On this target, a tryptophan on the surface of a helix offers a broad, flat aromatic face to anything that docks beside it. Around it lie a phenylalanine from the loop at the start of the chain, a glutamine and a glutamate on helices, and an arginine in a loop. The site is therefore greasy at its center, with charges close by. The target is an ABC transporter domain-containing protein, and the sequence used may be only one domain of it.

Target sequence: MEKFSLPVLSVQNLSAQSQAGWRAVSDISFDVGMGECIAIIGPNGSGKSSLLKAITRQFSIIAGKVELSGIDICQLSRQEMAQWISIVAQHEYVDPRLTVGEYVWLGRTPHACYFSQQEHENVVNQSLTDVGLYHKKEHHFGDLSGGEQQRANIARAFAQKARIILLDEPTNHLDPLARIELLNLVKAKGVTAIAVLHDLSLVSEFADKVLLLQNQKMVAYSCPEGVLNDRFISPTFGLRVIPFQHPRANSIIHHFEALGSNCYDQPRGGVV

The binder is a nanobody of 112 residues, and both chains are numbered sequentially as shown.

Starting nanobody: EVQLVESGGGLVQAGGSLRLSCVASGINLGRYIMAWYRQPPGNERDWVATITPKGTEYADSVKGRFTVSRDNAKNTLYLQMNSLEPEDTATYYCWDFLFDIWGQGTLVTVSS

Predicted starting complex, target first:
Amino acid sequence: MEKFSLPVLSVQNLSAQSQAGWRAVSDISFDVGMGECIAIIGPNGSGKSSLLKAITRQFSIIAGKVELSGIDICQLSRQEMAQWISIVAQHEYVDPRLTVGEYVWLGRTPHACYFSQQEHENVVNQSLTDVGLYHKKEHHFGDLSGGEQQRANIARAFAQKARIILLDEPTNHLDPLARIELLNLVKAKGVTAIAVLHDLSLVSEFADKVLLLQNQKMVAYSCPEGVLNDRFISPTFGLRVIPFQHPRANSIIHHFEALGSNCYDQPRGGVV
Amino acid sequence: EVQLVESGGGLVQAGGSLRLSCVASGINLGRYIMAWYRQPPGNERDWVATITPKGTEYADSVKGRFTVSRDNAKNTLYLQMNSLEPEDTATYYCWDFLFDIWGQGTLVTVSS
Repeated sequence: MEKFSLPVLSVQNLSAQSQAGWRAVSDISFDVGMGECIAIIGPNGSGKSSLLKAITRQFSIIAGKVELSGIDICQLSRQEMAQWISIVAQHEYVDPRLTVGEYVWLGRTPHACYFSQQEHENVVNQSLTDVGLYHKKEHHFGDLSGGEQQRANIARAFAQKARIILLDEPTNHLDPLARIELLNLVKAKGVTAIAVLHDLSLVSEFADKVLLLQNQKMVAYSCPEGVLNDRFISPTFGLRVIPFQHPRANSIIHHFEALGSNCYDQPRGGVV
Repeated sequence: EVQLVESGGGLVQAGGSLRLSCVASGINLGRYIMAWYRQPPGNERDWVATITPKGTEYADSVKGRFTVSRDNAKNTLYLQMNSLEPEDTATYYCWDFLFDIWGQGTLVTVSS
């Protein structure tokens, strides 16, 4: 639909520090196009969540800049930032006595005076429908399963109708099916999304591009096959990557095994 | 409430000119991405032109003939259409990227 060439998010030589003053990320550069899904991967402590905090101005930018469709984020108010970016944080407290509908309604706060009450209700109801929770709209948040709570978090982010959704480890503590279904909901929405993912097996189906971080710096940014390989994954994670053709689809499955682990290994020479 | 209202459409002979307007209310247009789309009779909606903080872009079919601009003091987006052709006949819509809202459209008919 849109034909403009300007990226929705442009991160340019970004360095940022935490509120405590330590270097959170250094010299990160990447662009995200409309409707692209980006996976951020890397070892623990590599700067993944810190990058999201820099993009949302929770951490201070000390060099470079971040632009939202050509607008420097430092020129935006808090309300304007919330109209552009929604975030599903890794750890959020939610009052368990809120109904699911009330919780998802919080996503409308950045738009409260911009649209009618009927439009807000329509967006909330559609967001709940998109994640399969409309039938639980009047249930208390605390009565939801962990997987349903995470779907409610996604619905609140959808209700915000931001141009970019940031997801900080959204599949943690979910069973394998719930992880896949959650990422599929986000991808099916067609929204521009950036997700920090720990489970490398989820990356190829979700991501159009993969950003690999190590030591607070960017190592690679490319399509999944350009990053999920021995060149980048082995030095960073200590894993071998073995690509397989999916037996029933036209796609590549990536298998990961420890370096030095080799099911073909024999006792050396059998001699010793 | 955020609304977009297009105007300035009408009947014009081939080779003529029209200027379309899109007045925004409830938002400030000065920093946002705005676009013009058109829907020819019986066809899908096609991209025409986009204005961003960094500049303007045009579909190949309208380059050199159409100019998109905005007047921040009047909170209005414009589409200046010159050298109109019968193939330009369509309902023209303005669109706001941030809020993902459309105007109601204004009809342009170019007679041969």

Both the structures and the verdicts on binding came from a computer model judging predicted interfaces; nothing was measured.

The tryptophan is the target's Trp84, and its neighbors are Phe4, Gln83, Glu80 and Arg163. In the starting model, the nanobody's CDR3 covered this patch with Phe97, Leu98 and Phe99. Its Arg31 formed a salt bridge with the target's Glu80, and its Lys54 formed another with Glu67. Each step below was compared with the working design, meaning the best one up to that point.

The first step put asparagine in place of Pro53, in CDR2, where the proline had rested against the target's Gly70 and Ile71. What this mutation produced, where the target is concerned, was predicted to be essentially unaltered binding, so the working design stayed as it was. The asparagine side chain hydrogen-bonded to the backbone of Gly70, but the proline's packing was gone. A polar contact had probably replaced a nonpolar one at little net gain or cost.

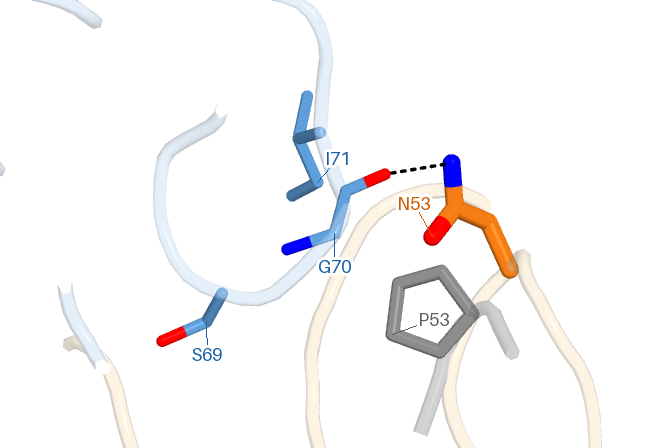
Asparagine (orange) in place of the binder's Pro53 (gray), with the target's Ser69, Gly70 and Ile71 in blue. The close-ups each come from a single predicted structure, whose polar contacts are dashed; the description keeps to bonds found in a majority of the models.

The next step put arginine in place of Phe97, in CDR3. The phenylalanine had sat among the target's Phe4, Met34, Trp84 and Arg163. The arginine variant, modelled in complex with the target, was seemingly a weaker binder, and it was not kept. Arg97 still lay against Phe4 and Met34, touched Val8 and hydrogen-bonded to Ser69, but it lost Trp84 and Arg163. A likely reason is that a charged chain suits this largely nonpolar pocket less well than an aromatic ring.

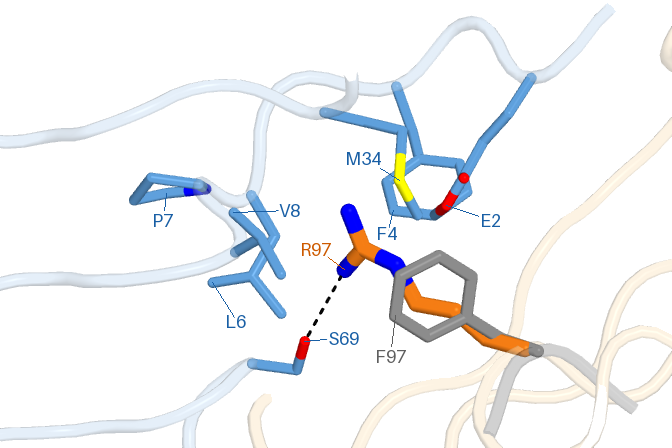
Arginine in place of the binder's Phe97, near the target's Glu2, Phe4, Leu6, Pro7, Val8, Met34 and Ser69.

Then came phenylalanine in place of Leu98, the neighboring CDR3 residue. The leucine had packed against the target's Gln83 and Trp84, while its backbone hydrogen-bonded to Arg163. With phenylalanine in place, the target was predicted to be engaged far worse than by the working design, which was retained. Phe98 still met Gln83 and Trp84, but the backbone bond to Arg163 disappeared, and the binder's Phe97 let go of Phe4. The larger ring was probably too bulky for a space that leucine filled well.

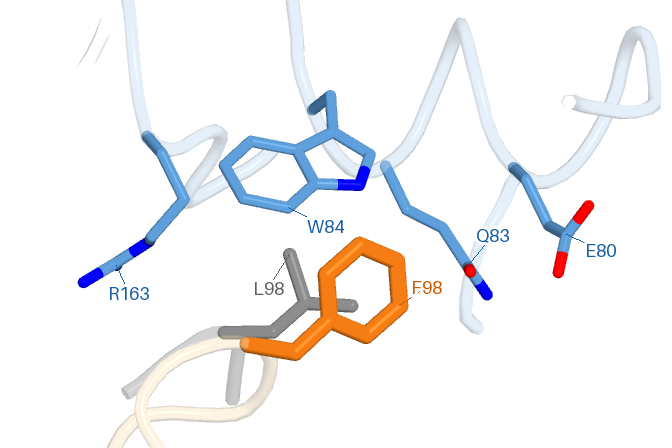
Phenylalanine in place of the binder's Leu98, with the target's Glu80, Gln83, Trp84 and Arg163.

Two mutations were made together in the following step: tryptophan in place of Tyr32 in CDR1, and aspartate in place of Glu57 in CDR2. Tyr32 had only grazed the target's Glu80 and Gln83. Glu57 had done more, packing on Phe4 and hydrogen-bonding through its side chain to both the backbone and the side chain of Ser5. With the pair, the binder likely ranked below the working design, so neither was carried forward. Trp32 held no lasting contact, and Asp57 came only marginally near Ser5. Aspartate carries the same charge on a shorter chain, which may explain the lost bonds, though the pair cannot be separated.

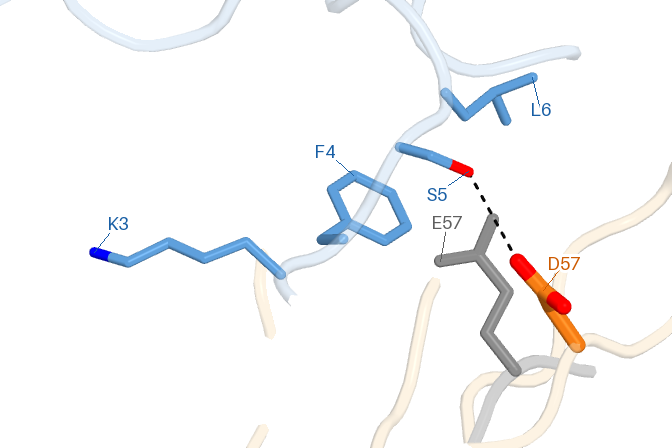
Aspartate in place of the binder's Glu57, beside the target's Lys3, Phe4, Ser5 and Leu6.

Another pair followed: isoleucine in place of Leu29 in CDR1, and asparagine in place of Thr52 in CDR2. Leu29 had no steady contact with the target, and Thr52 packed against Leu6. All told, this double variant was predicted to bind the target more strongly, and it became the working design. The contacts do not show why. Ile29 still touched nothing steadily, Asn52 met the same Leu6, and the binder's Val2 even lost its packing on Phe115. Which of the two mattered is unknown.

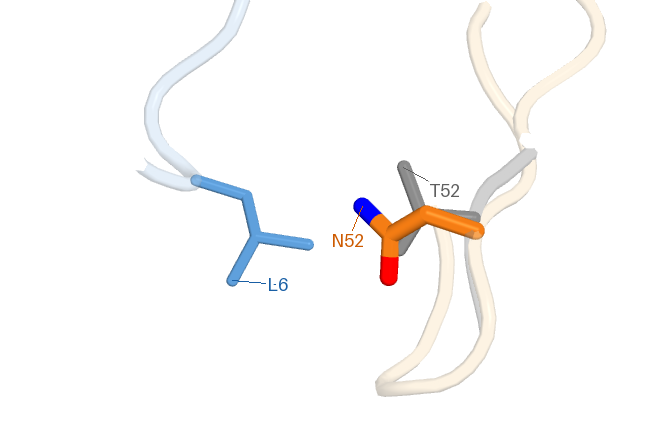
Asparagine in place of the binder's Thr52, with the target's Leu6.

Three mutations came next: leucine in place of Tyr32, glutamine in place of Glu57, and serine in place of Phe97. In the working design, Tyr32 packed on the target's Ile71, Glu57 kept its packing and hydrogen bonds at Ser5, and Phe97 filled the pocket of Phe4, Met34, Trp84 and Arg163. What the trio produced, where the target is concerned, was predicted to be far weaker binding, and all three were dropped. The model could not settle on a reliable placement, so no new contacts can be read. Serine is far too small to replace the phenylalanine ring, which may have contributed, but the blame cannot be divided.

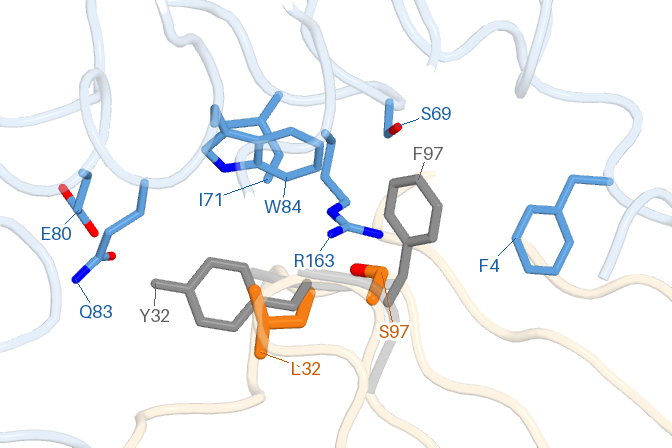
Serine in place of the binder's Phe97 and leucine in place of Tyr32, laid onto the earlier design's pose, with the target's Phe4, Ser69, Ile71, Glu80, Gln83, Trp84 and Arg163.

The step after that joined methionine in place of Leu98 with tyrosine in place of Phe99, both in CDR3. Leu98 had its familiar contacts with Gln83, Trp84 and Arg163, while Phe99 packed among the target's Gln83, His111, Tyr114 and Phe115. The double variant, modelled in complex with the target, was seemingly a weaker binder, and the working design stood. Met98 kept the old contacts and also packed on Arg163. Tyr99 gained a hydrogen bond to Gln83 but lost Tyr114. The added hydroxyl may sit poorly in a spot built for aromatic packing, though methionine could share the fault.

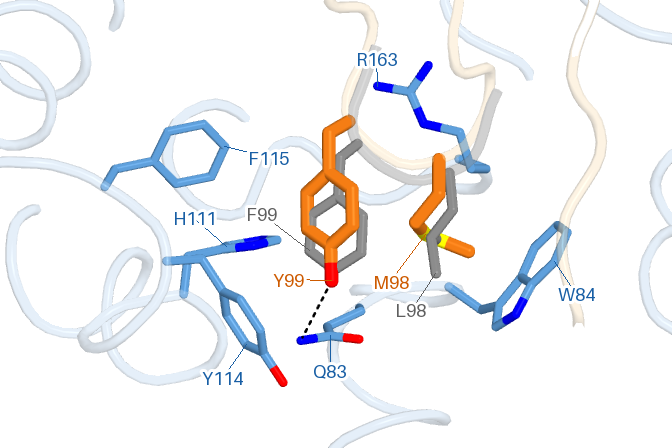
Methionine in place of the binder's Leu98 and tyrosine in place of Phe99, among the target's Gln83, Trp84, His111, Tyr114, Phe115 and Arg163.

Position 32 was then changed by itself, with arginine in place of Tyr32, which had been packing on the target's Ile71. With arginine in place, the target was predicted to be engaged better than by the working design, and the mutation was carried forward. Yet Arg32 made no steady contact. The binder's Ile33 reached Trp84, while the backbone bond from Leu98 to Arg163 was lost. A positive charge in the general neighborhood of the acidic Glu80 might help, but the contacts do not establish it.

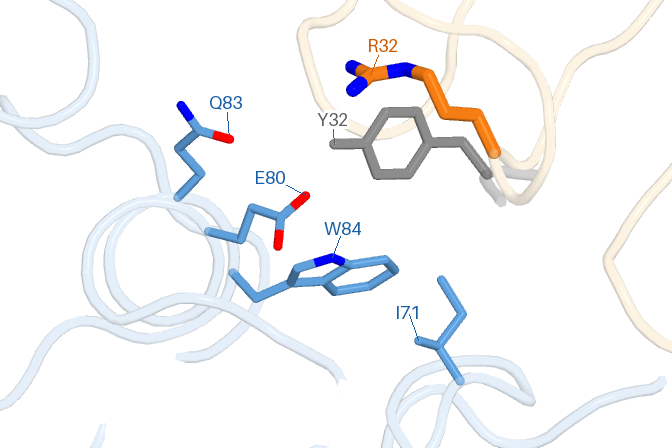
Arginine in place of the binder's Tyr32, with the target's Ile71, Glu80, Gln83 and Trp84.

Tryptophan in place of Phe99 was the next mutation, at the residue resting on Gln83, His111, Tyr114 and Phe115. With tryptophan, the binder likely ranked below the working design, and phenylalanine stayed. Trp99 touched the same four residues, but the binder's Glu1 lost its packing on Phe115 and Ser116 and its hydrogen bond to the backbone of Ser116. The larger side chain may have crowded its surroundings.

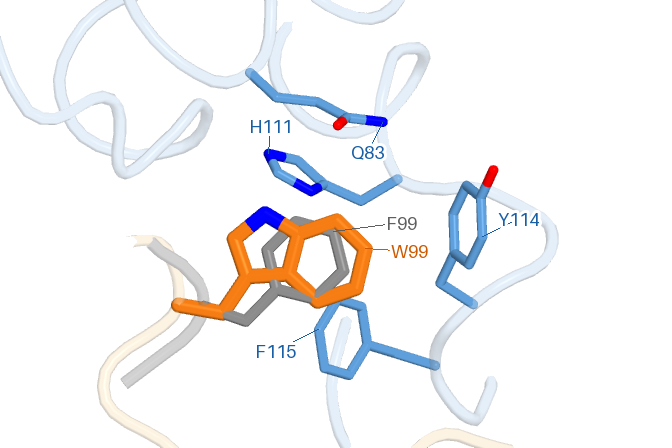
Tryptophan in place of the binder's Phe99, with the target's Gln83, His111, Tyr114 and Phe115.

The same tryptophan returned in a trio, with asparagine in place of Ile33 in CDR1 and lysine in place of Thr50 in CDR2. Ile33 had packed on the target's Phe4, Ser69 and Trp84. Thr50 had packed on Phe4 and hydrogen-bonded to the backbone of Lys3, and Phe99 held its usual four partners. All told, the triple variant was predicted to bind the target much more weakly, and it was set aside. The binder settled in a different pose, with Asn33 bonded to Gln75 and Glu80, Lys50 near Gly70 and Ile71, and Trp99 left with Tyr114 and Phe115. Polar and charged chains probably suited the greasy surface around Phe4 poorly, but the three effects cannot be told apart.

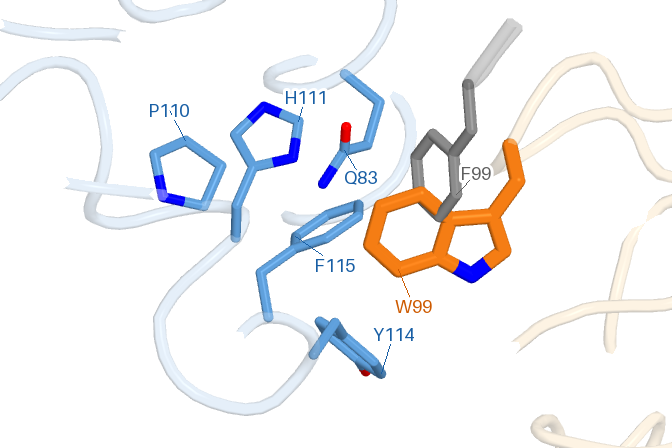
Tryptophan in place of the binder's Phe99, from the triple variant, with the target's Gln83, Pro110, His111, Tyr114 and Phe115.

Threonine in place of Ile101, late in CDR3, tested a residue whose one contact was packing on the target's Phe115. What this mutation produced, where the target is concerned, was predicted to be nearly unaltered binding, and the working design did not change. Thr101 only skimmed Phe115, while the binder's Trp95 found Met1. The isoleucine's contact was probably worth little.

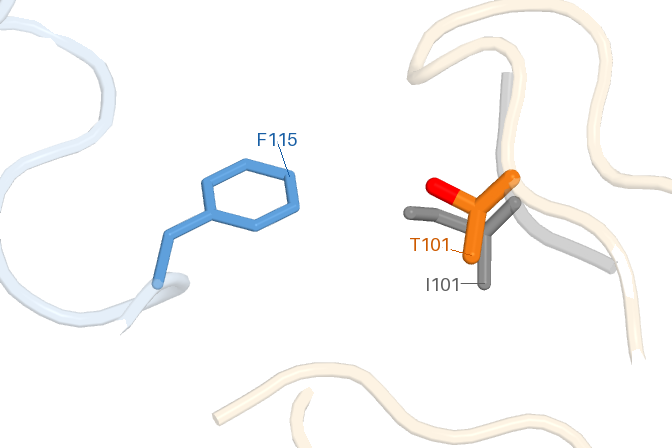
Threonine in place of the binder's Ile101, beside the target's Phe115.

Three CDR1 mutations then arrived together: arginine in place of Gly26, valine in place of Ile27, and methionine in place of Ile33. Gly26 had brushed the target's Tyr114, Ile27 had packed on it, and Ile33 had met Phe4, Ser69 and Trp84. The triple variant, modelled in complex with the target, was seemingly a stronger binder, and it became the working design. Arg26 lay loosely by Cys113 and Tyr114, Val27 touched nothing steadily, and Met33 exchanged Trp84 for Leu6 while keeping Phe4 and Ser69. Methionine's longer nonpolar chain may suit this surface, but the gain belongs to the set.

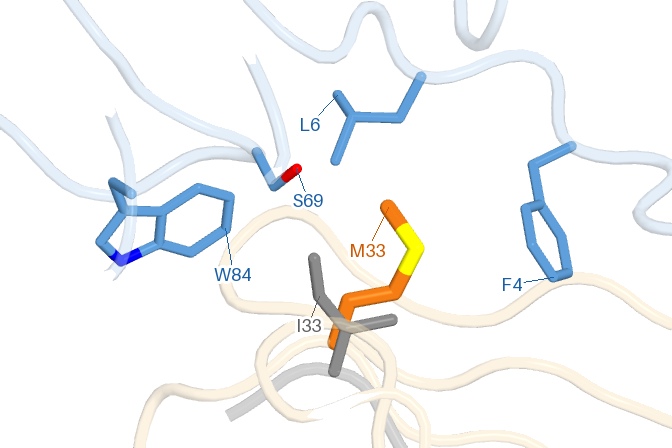
Methionine in place of the binder's Ile33, with the target's Phe4, Leu6, Ser69 and Trp84.

One of those changes was next reversed, with isoleucine in place of Val27, which had no steady contact. With isoleucine back, the target was predicted to be engaged about as well as by the working design, which kept its valine. Ile27 packed on Tyr114 again, and the side chain of Arg26 hydrogen-bonded to the backbone of Cys113. These extra contacts apparently carried little weight.

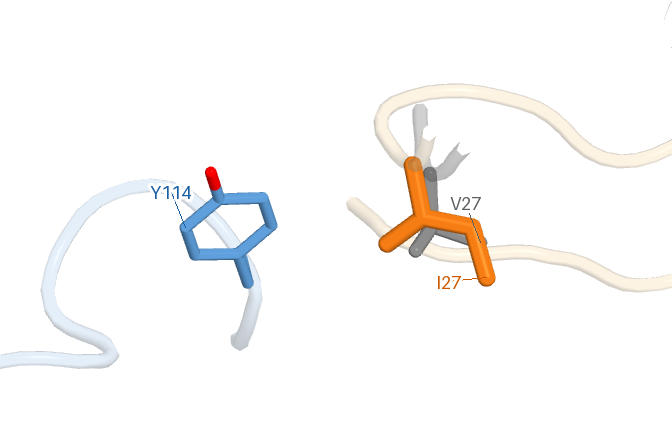
Isoleucine in place of the binder's Val27, with the target's Tyr114.

Serine in place of Thr50 followed, at a CDR2 residue packing on the target's Phe4. With serine, the binder likely ranked alongside the working design, and threonine was kept. Ser50 packed on Phe4 too, as might be expected when one small polar residue replaces another.

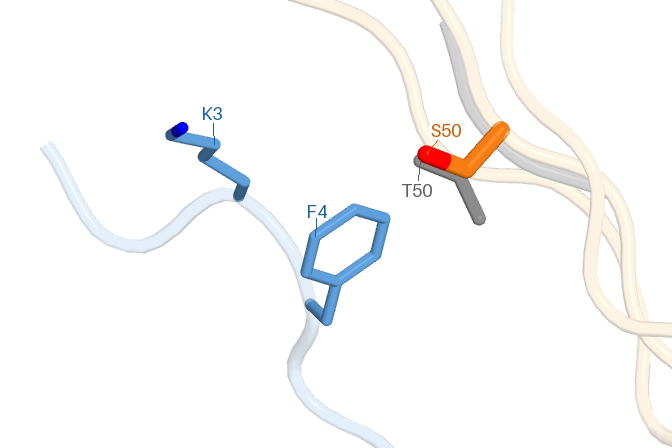
Serine in place of the binder's Thr50, with the target's Lys3 and Phe4.

No later step displaced the variant with Arg26, Val27 and Met33, which also carried Ile29, Arg32 and Asn52 from earlier steps. It is the best design overall, predicted to bind far more strongly than the starting nanobody.

Best design: EVQLVESGGGLVQAGGSLRLSCVASRVNIGRRMMAWYRQPPGNERDWVATINPKGTEYADSVKGRFTVSRDNAKNTLYLQMNSLEPEDTATYYCWDFLFDIWGQGTLVTVSS

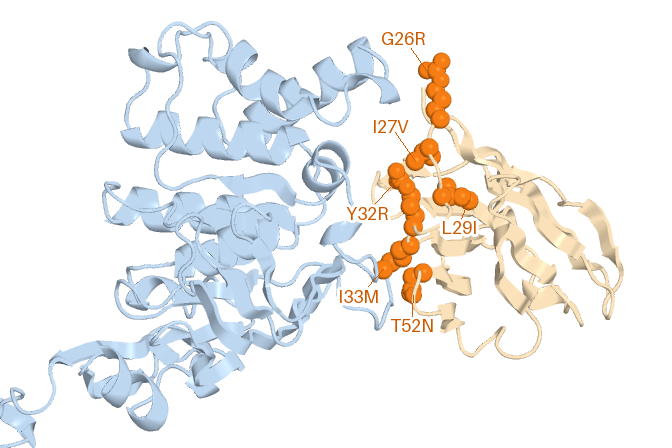
The whole complex, with the target in pale blue, the binder in pale orange, and the side chains that differ from the start as orange spheres.

For this target, the predictions favor a binder whose CDR3 presents a compact nonpolar cluster. Position 97 wants an aromatic ring for the pocket around Met34 and Trp84: arginine there was predicted to be worse, and serine appeared in a failing trio. Position 98 favors leucine over the bulkier phenylalanine, and position 99 favors phenylalanine over tryptophan. Methionine at 98 and tyrosine at 99 were tried only together, without benefit.

Elsewhere, glutamate at 57 is worth keeping for its bonds to Ser5, although both replacements were tested only in company. Arginine at 32 is favored over tyrosine, for reasons the contacts leave open. Methionine at 33 and asparagine at 52 belong to favorable sets, without individual proof. Positions 27, 50, 53 and 101 tolerated the modest single changes tried, so they offer room for other needs. The salt bridges from Arg31 to Glu80 and from Lys54 to Glu67 persist in the best model and make sense to preserve, though neither was tested. What to avoid is charge in the pocket at 97, extra bulk at 98 or 99, and several changes at once to residues that hold the core.